User: How does a small binder cover a helical surface where greasy side chains lie among positively charged arginines? The target is a DUF222 domain-containing protein from Streptomycetaceae.

Target sequence: MNSADRLSRVDALLGIAVDGAAAAIPGGPGDVSAPHNRAAAFLLRRALEDRLDSILGARHPVLLRCAARTRIAWLAQHVGTASAGRYATTWHCLSLACHYHRSVLPPTRAELRGWRDDVAAVLRELPTP

Starting minibinder: SSEKVIRTVMDLAEQLQEGRISPDGVKRVVRENAEDFRAAKPELLDVYLDILSALSGVSLRTFKEILGV

Predicted structure:
């Protein structure tokens, strides 16, 4: 699956009218926006990871086995520190939002739309494999 | 409904990340809830199966075969 397909799936999630959401406590039982918002964050992070995996698969496949920090360090050397920095910052924000800890509030739709735009911008800056 | 399915998906995701369920266990839960998954809007079903596939290593094709879609 390519990164454009994942962005389309995020857009579908962010466009959903959620049954019972008006009656639900944010983050509590019955709040269906919380799980959909975390799912959107997961897909956004996957879109970034899929693009970097594709670049690495073509140019340096051994790094596919390395931690995210190592792969991002490689990216900085090959596309410049500005673009790699935008990747890293966006990836970190999404990684925090993907955390499934019950005491952590899910991301808001406003945050997700902002991150969706950030992901799209990063994808435009990175080479296509 | 979409509420039940997404909560099932995110509960499975949590169990996978904590090592509390195997890929076969995920397949079993999807099979046990197949009617709810099949009733989801197609674009949402793709999202749900993509999350489970990414975390479990089970292919999207395998999940679609389980669901008959």
């Amino acid at each position: 699956m390519n990164s454009a397909d994942r962005l389309s799936r995020v857009d579908a999630l962010l466009g959903i009218a959620v049954d019972g959401a008006a009656a639900a406590i944010p983050g509590g039982p019955g709040d269906v926006s919380a799980p959909h918002n975390r799912a959107a964050a997961f897909l956004l992070r996957r879109a970034l990871e899929d693009r970097l995996d594709s670049i690495l698969g073509a140019r340096h496949p051994v790094l596919l086995r390395c931690a995210a920090r190592t792969r991002i360090a490689w990216l900085a050397q090959h596309v410049g520190t500005a673009s790699a920095g935008r990747y890293a910052t966006t990836w970190h924000c999404l990684s925090l939002a993907c955390h499934y800890h019950r005491s952590v509030l899910p991301p808001t739709r406003a945050e997700l739309r902002g991150w969706r735009d950030d992901v799209a911008a990063v994808l435009r800056e990175l080479p296509t494999p | 409904s979409s509420e039940k399915v997404i909560r099932t998906v995110m509960d499975l995701a949590e169990q996978l990340q904590e090592g509390r369920i195997s890929p076969d266990g995920v397949k079993r839960v999807v099979r046990e809830n197949a009617e709810d998954f099949r009733a989801a809007k197609p674009e949402l079903l793709d999202v749900y199966l993509d999350i489970l596939s990414a975390l479990s290593g089970v292919s999207l094709r395998t999940f679609k075969e389980i669901l008959g879609v």

Model: It has to bury nonpolar surface while leaving charges access to water or a partner. Every structure and every verdict on binding here comes from computation, not measurement.

User: The first step is R7S. In binder helix 1, Arg7 hydrogen-bonds to the backbone of target Asp31. What happens?

Model: Predicted binding is essentially unchanged, so the start remains the working design. Ser7 only grazes target Pro35, suggesting the hydrogen bond is dispensable.

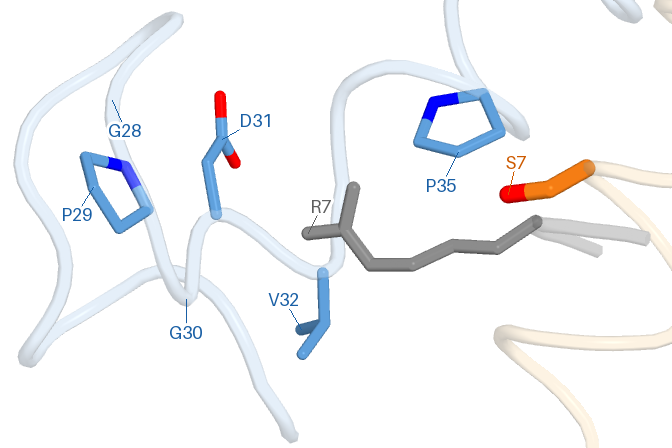
R7S, with the old side chain gray, the new one orange, and target residues including Asp31 and Pro35 blue. The close-ups each come from a single predicted structure, whose polar contacts are dashed; the text goes by what most predictions agree on, which may be fewer bonds.

User: And D50S? In helix 3, Asp50 touches target Met1 and forms salt bridges with target Arg6 and Arg9.

Model: It scores about level and is set aside. Ser50 rests against target Met1 and Arg9, and binder Ile51 reaches target Leu43, perhaps offsetting the lost bridges.

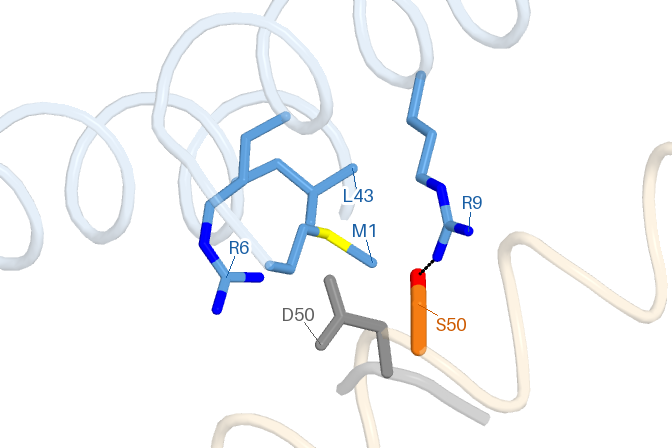
D50S beside target Met1, Arg6, Arg9 and Leu43.

User: What about D50P, replacing the same bridging aspartate?

Model: Predicted affinity is lower, and Asp50 stays. No reliable pose emerges. Since serine is tolerated, lost charge is an unlikely cause; proline, lacking a backbone amide hydrogen, may disturb the helix.

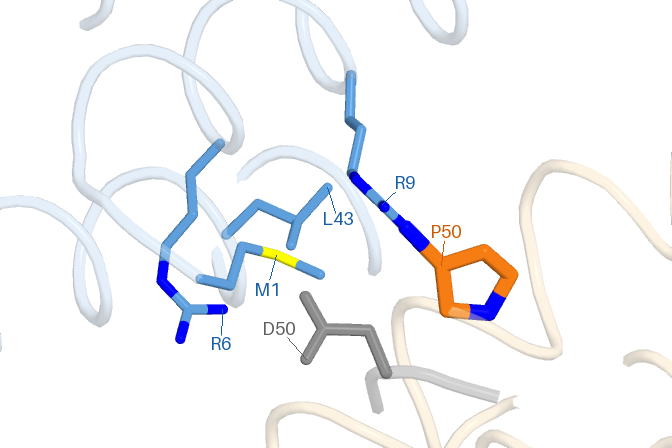
D50P near target Arg6 and Arg9.

User: How does R7A fare, replacing the arginine bonded to target Asp31?

Model: The score hardly moves, so Arg7 stays. Ala7 makes no consistent contact, again implying that this side chain contributes little.

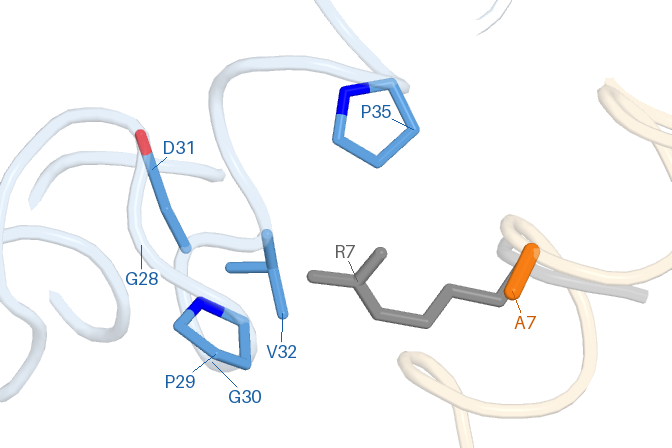
R7A near target Asp31 and Pro35.

User: Leu55, in helix 3, lies against target Phe42. What does L55M do?

Model: Predicted affinity is about the same, and leucine is retained. Met55 meets the same aromatic ring, so one nonpolar side chain apparently stands in for the other in this setting.

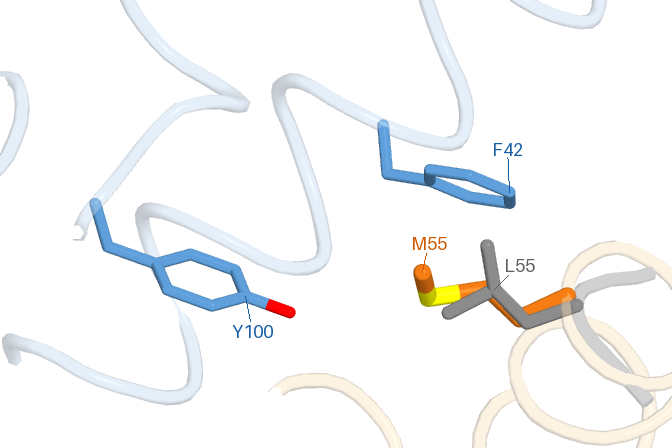
L55M beside target Phe42 and Tyr100.

User: And R7P, back at the contact with the target's Asp31 backbone?

Model: It scores below the working design and is dropped. Its placement is uncertain, but since serine and alanine are tolerated, helix distortion is the likely cause.

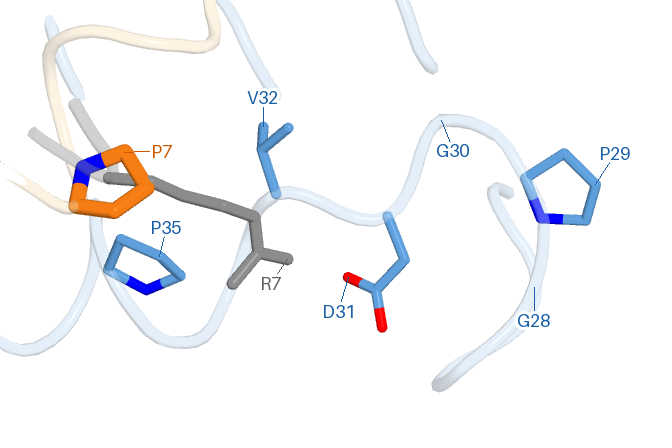
R7P near target Asp31, Val32 and Pro35.

User: Glu14, in helix 1, just brushes target Tyr100 and Arg102. What if E14D shortens it?

Model: Predicted binding is improved, and the mutation joins the working design. Asp14 forms a salt bridge with target Arg38. The charge is the same, so the shorter side chain probably holds it in a more useful place.

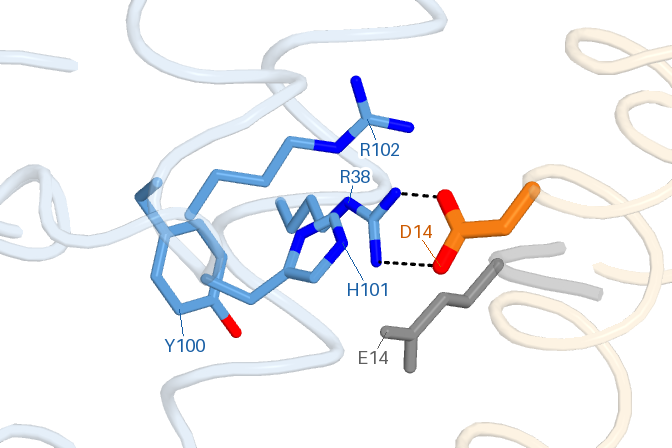
E14D with target Arg38, Tyr100 and Arg102.

User: Then D14T, exchanging that partner of target Arg38 for threonine?

Model: This is computed to be unfavorable, so Asp14 remains. The complex cannot be placed with confidence. Threonine has no charge to offer the arginine, and its branched shape suits helices poorly; either could contribute.

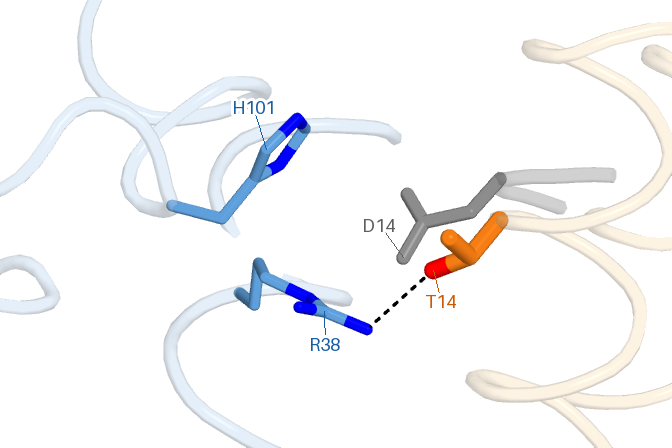
D14T near target Arg38 and His101.

User: Leu60, in helix 4, has no lasting contact with the target. How does L60E turn out?

Model: It scores above the working design and is carried forward. Glu60 makes a salt bridge with target Arg9. Binder Asp50 also gains packing against target Arg9 and Leu43, and binder Ala54 against target Arg46. An acid here seems to draw another helix into the positively charged patch.

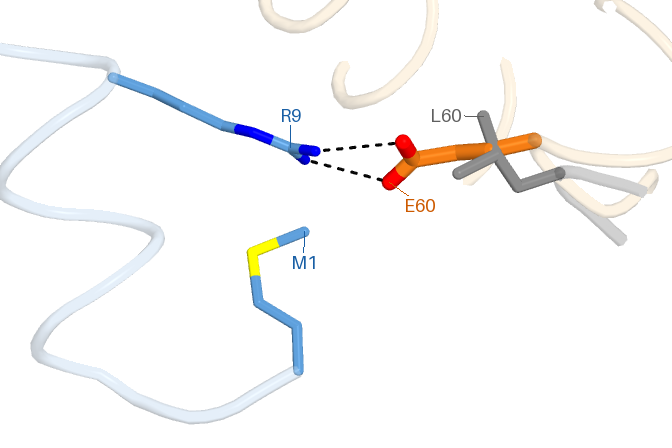
L60E with target Met1 and Arg9.

User: E60D keeps the charge but shortens the side chain that bridges to target Arg9. What follows?

Model: Predicted affinity is far lower, and Glu60 is kept. Asp60 finds no stable partner, and binder Asp50 loses its packing with target Arg9 and Leu43. Aspartate probably cannot span the gap. Compared with position 14, this suggests that each acid's length must match the distance to its arginine.

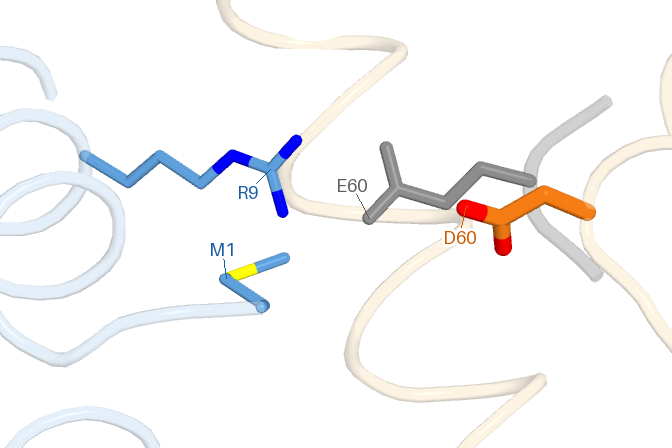
E60D near target Met1 and Arg9.

User: In helix 1, Ile6 sits against target Pro35 and His36. What about I6N?

Model: It is superior by the score and becomes the working design. Asn6 still touches target Pro35 and hydrogen-bonds to its backbone. Binder Met10, Ala13 and Gln17 all gain contact with target Phe42, while binder Glu3, Leu44 and Asp50 lose packing with target Val32, Ile16 and Arg9, respectively. The new bond may let helix 1 settle closer to the phenylalanine ring.

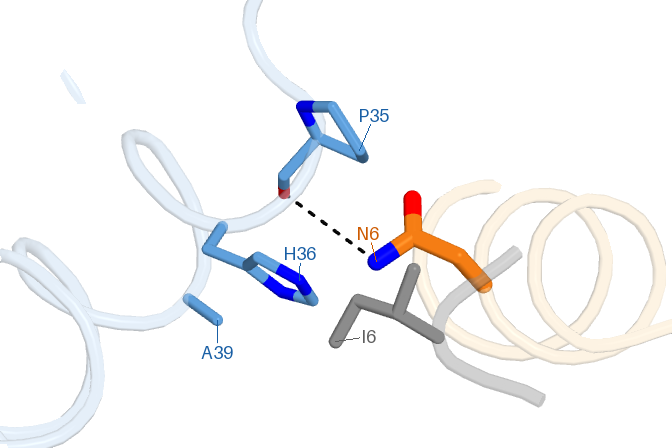
I6N beside target Pro35, His36 and Ala39.

User: Leu44, in helix 3, now leans on target His36. How does L44H compare?

Model: Predicted binding is reduced, so leucine stays. His44 touches the same histidine, and the contacts do not explain the drop.

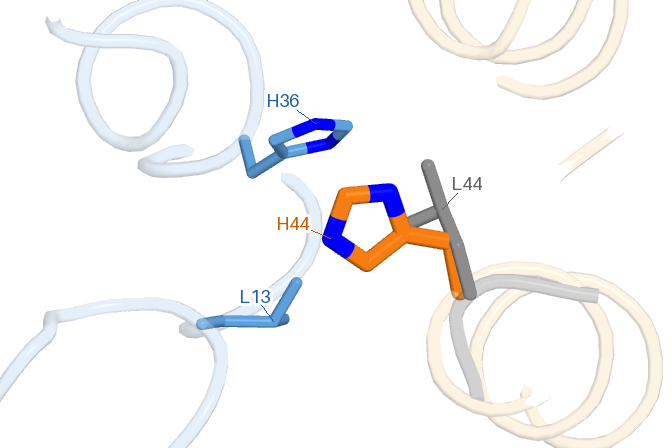
L44H near target Leu13 and His36.

User: Met10, in helix 1, lies across target Arg38, Ala39 and Phe42. What does M10V give?

Model: This step scores far below the working design and is discarded. There is no trustworthy pose to inspect, but short, branched valine plausibly fails to fill the space that flexible methionine reaches.

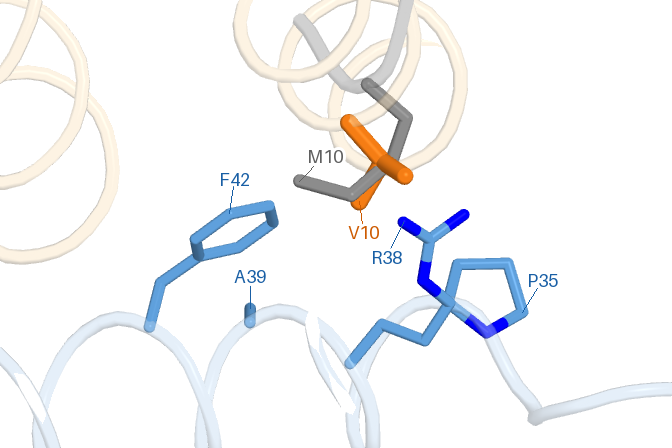
M10V with target Pro35, Arg38, Ala39 and Phe42.

User: Val47, in helix 3, nestles among target Arg9, Leu13 and Leu43. And V47I?

Model: The two are roughly tied by the score, so valine remains. Ile47 keeps the same neighbors, while binder Leu44 loses touch with target His36. There appears to be room for an extra carbon, but no reward for it.

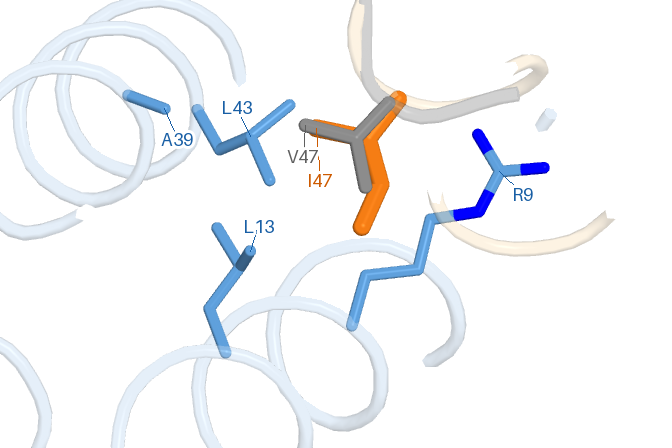
V47I among target Arg9, Leu13 and Leu43.

User: Leu55 still contacts target Phe42. What does L55M do in the present working design?

Model: Here it is inferior by the score and is not adopted. Met55 still meets the ring, but binder Gln17 loses a hydrogen bond to target Arg45. With helix 1 now sharing that ring, methionine may be harder to accommodate. A mutation that is neutral in one design need not be in the next.

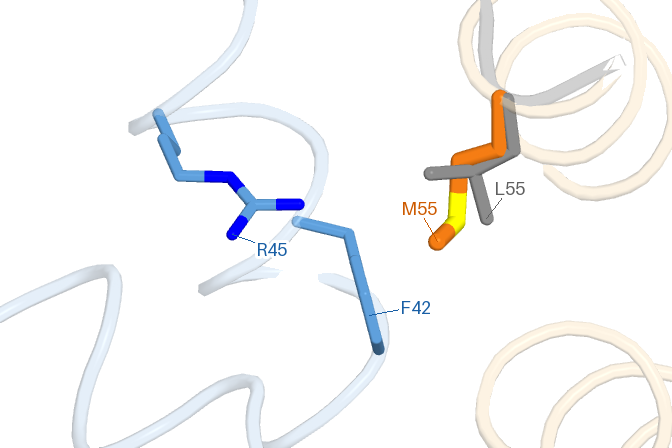
L55M beside target Phe42 and Arg45.

User: What about V47Y, putting an aromatic ring where valine meets target Arg9, Leu13 and Leu43?

Model: It is computed to be strongly unfavorable, and Val47 stays. Tyr47 touches target Arg9 and Leu13 but no longer Leu43, and a hydrogen bond gained between binder Tyr48 and target His36 does not compensate. Given that isoleucine fits, tyrosine is probably too bulky.

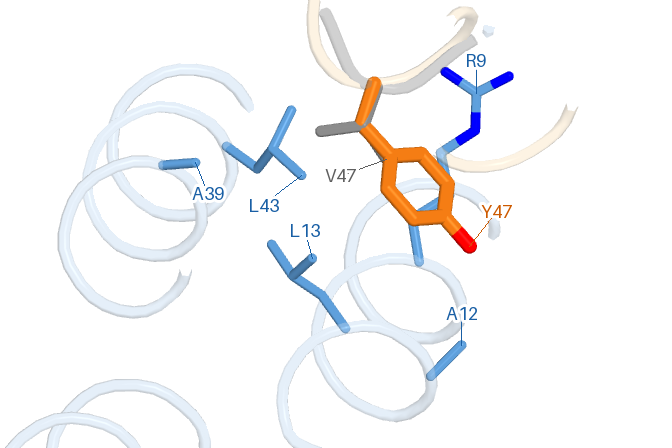
V47Y among target Arg9, Ala12, Leu13 and Leu43.

User: D14Q replaces the aspartate paired with target Arg38 by a longer, neutral amide. What is the result?

Model: Predicted binding is greatly reduced, so aspartate is retained. Gln14 makes no persistent contact. Binder Gln17 also loses its hydrogen bonds to target Arg45 and the Cys98 backbone, along with its packing against target His99. Glutamate, threonine and glutamine all trail aspartate here, suggesting that both charge and short length matter.

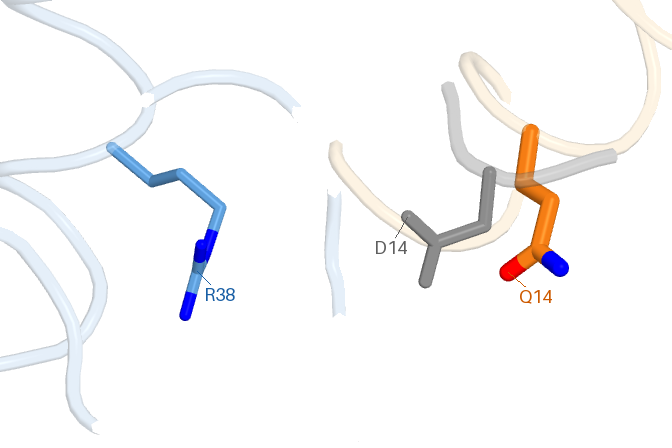
D14Q near target Arg38.

User: Asp46, in helix 3, forms a salt bridge with target Arg9. How does D46S fare?

Model: Predicted affinity is higher, and the mutation is kept. Ser46 hydrogen-bonds to target Arg9. Binder Asp50 gives up its bridge to that arginine and gains contact with target Met1, whose backbone now bonds to binder Glu60. The acids at 46, 50 and 60 may have crowded one arginine, so removing a charge could ease their repulsion.

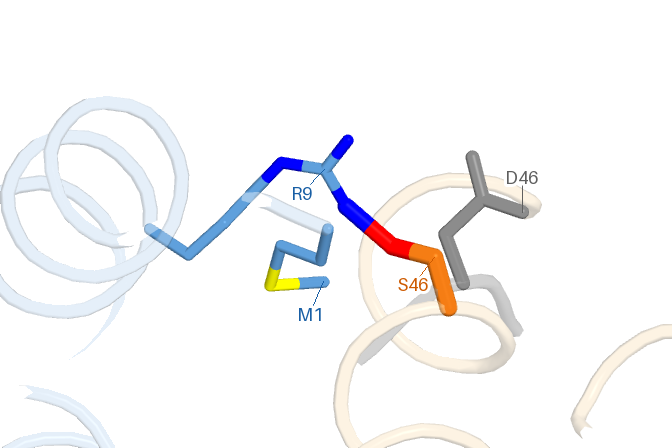
D46S with target Met1 and Arg9.

User: Which design comes out best overall?

Model: The one carrying I6N, E14D, D46S and L60E. It scores far above the start, and its interface is predicted with confidence.

Final sequence: SSEKVNRTVMDLADQLQEGRISPDGVKRVVRENAEDFRAAKPELLSVYLDILSALSGVSERTFKEILGV

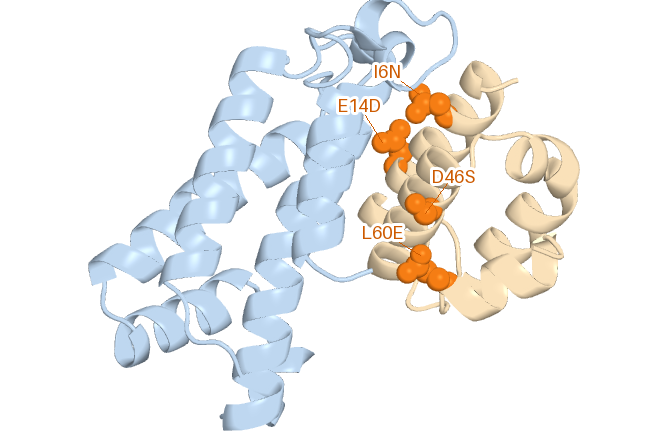
The final complex, with the target pale blue, the binder pale orange, and the side chains changed from the start as orange spheres.

User: So what does this target want from a binder?

Model: The predictions favor a nonpolar center built from helices 1 and 3. Binder Met10, Ala13, Ile51 and Leu55 surround target Phe42, joined by Gln17, which also bonds to the target's Cys98 backbone. Position 47 suits a compact aliphatic side chain against target Leu43, and position 44 suits leucine against target His36.

Around that center, they favor polar side chains of well-matched length: asparagine at 6 for the target's Pro35 backbone, aspartate at 14 for target Arg38, serine at 46 for target Arg9, and glutamate at 60, reaching the target's Met1 backbone. Binder Asp50 pairs with target Arg6, although serine does about as well there in the starting design.

They disfavor proline at helical positions 7 and 50, valine at 10, a neutral or longer side chain at 14, histidine at 44, tyrosine at 47, a shortened acid at 60, and methionine at 55 once helix 1 also covers target Phe42.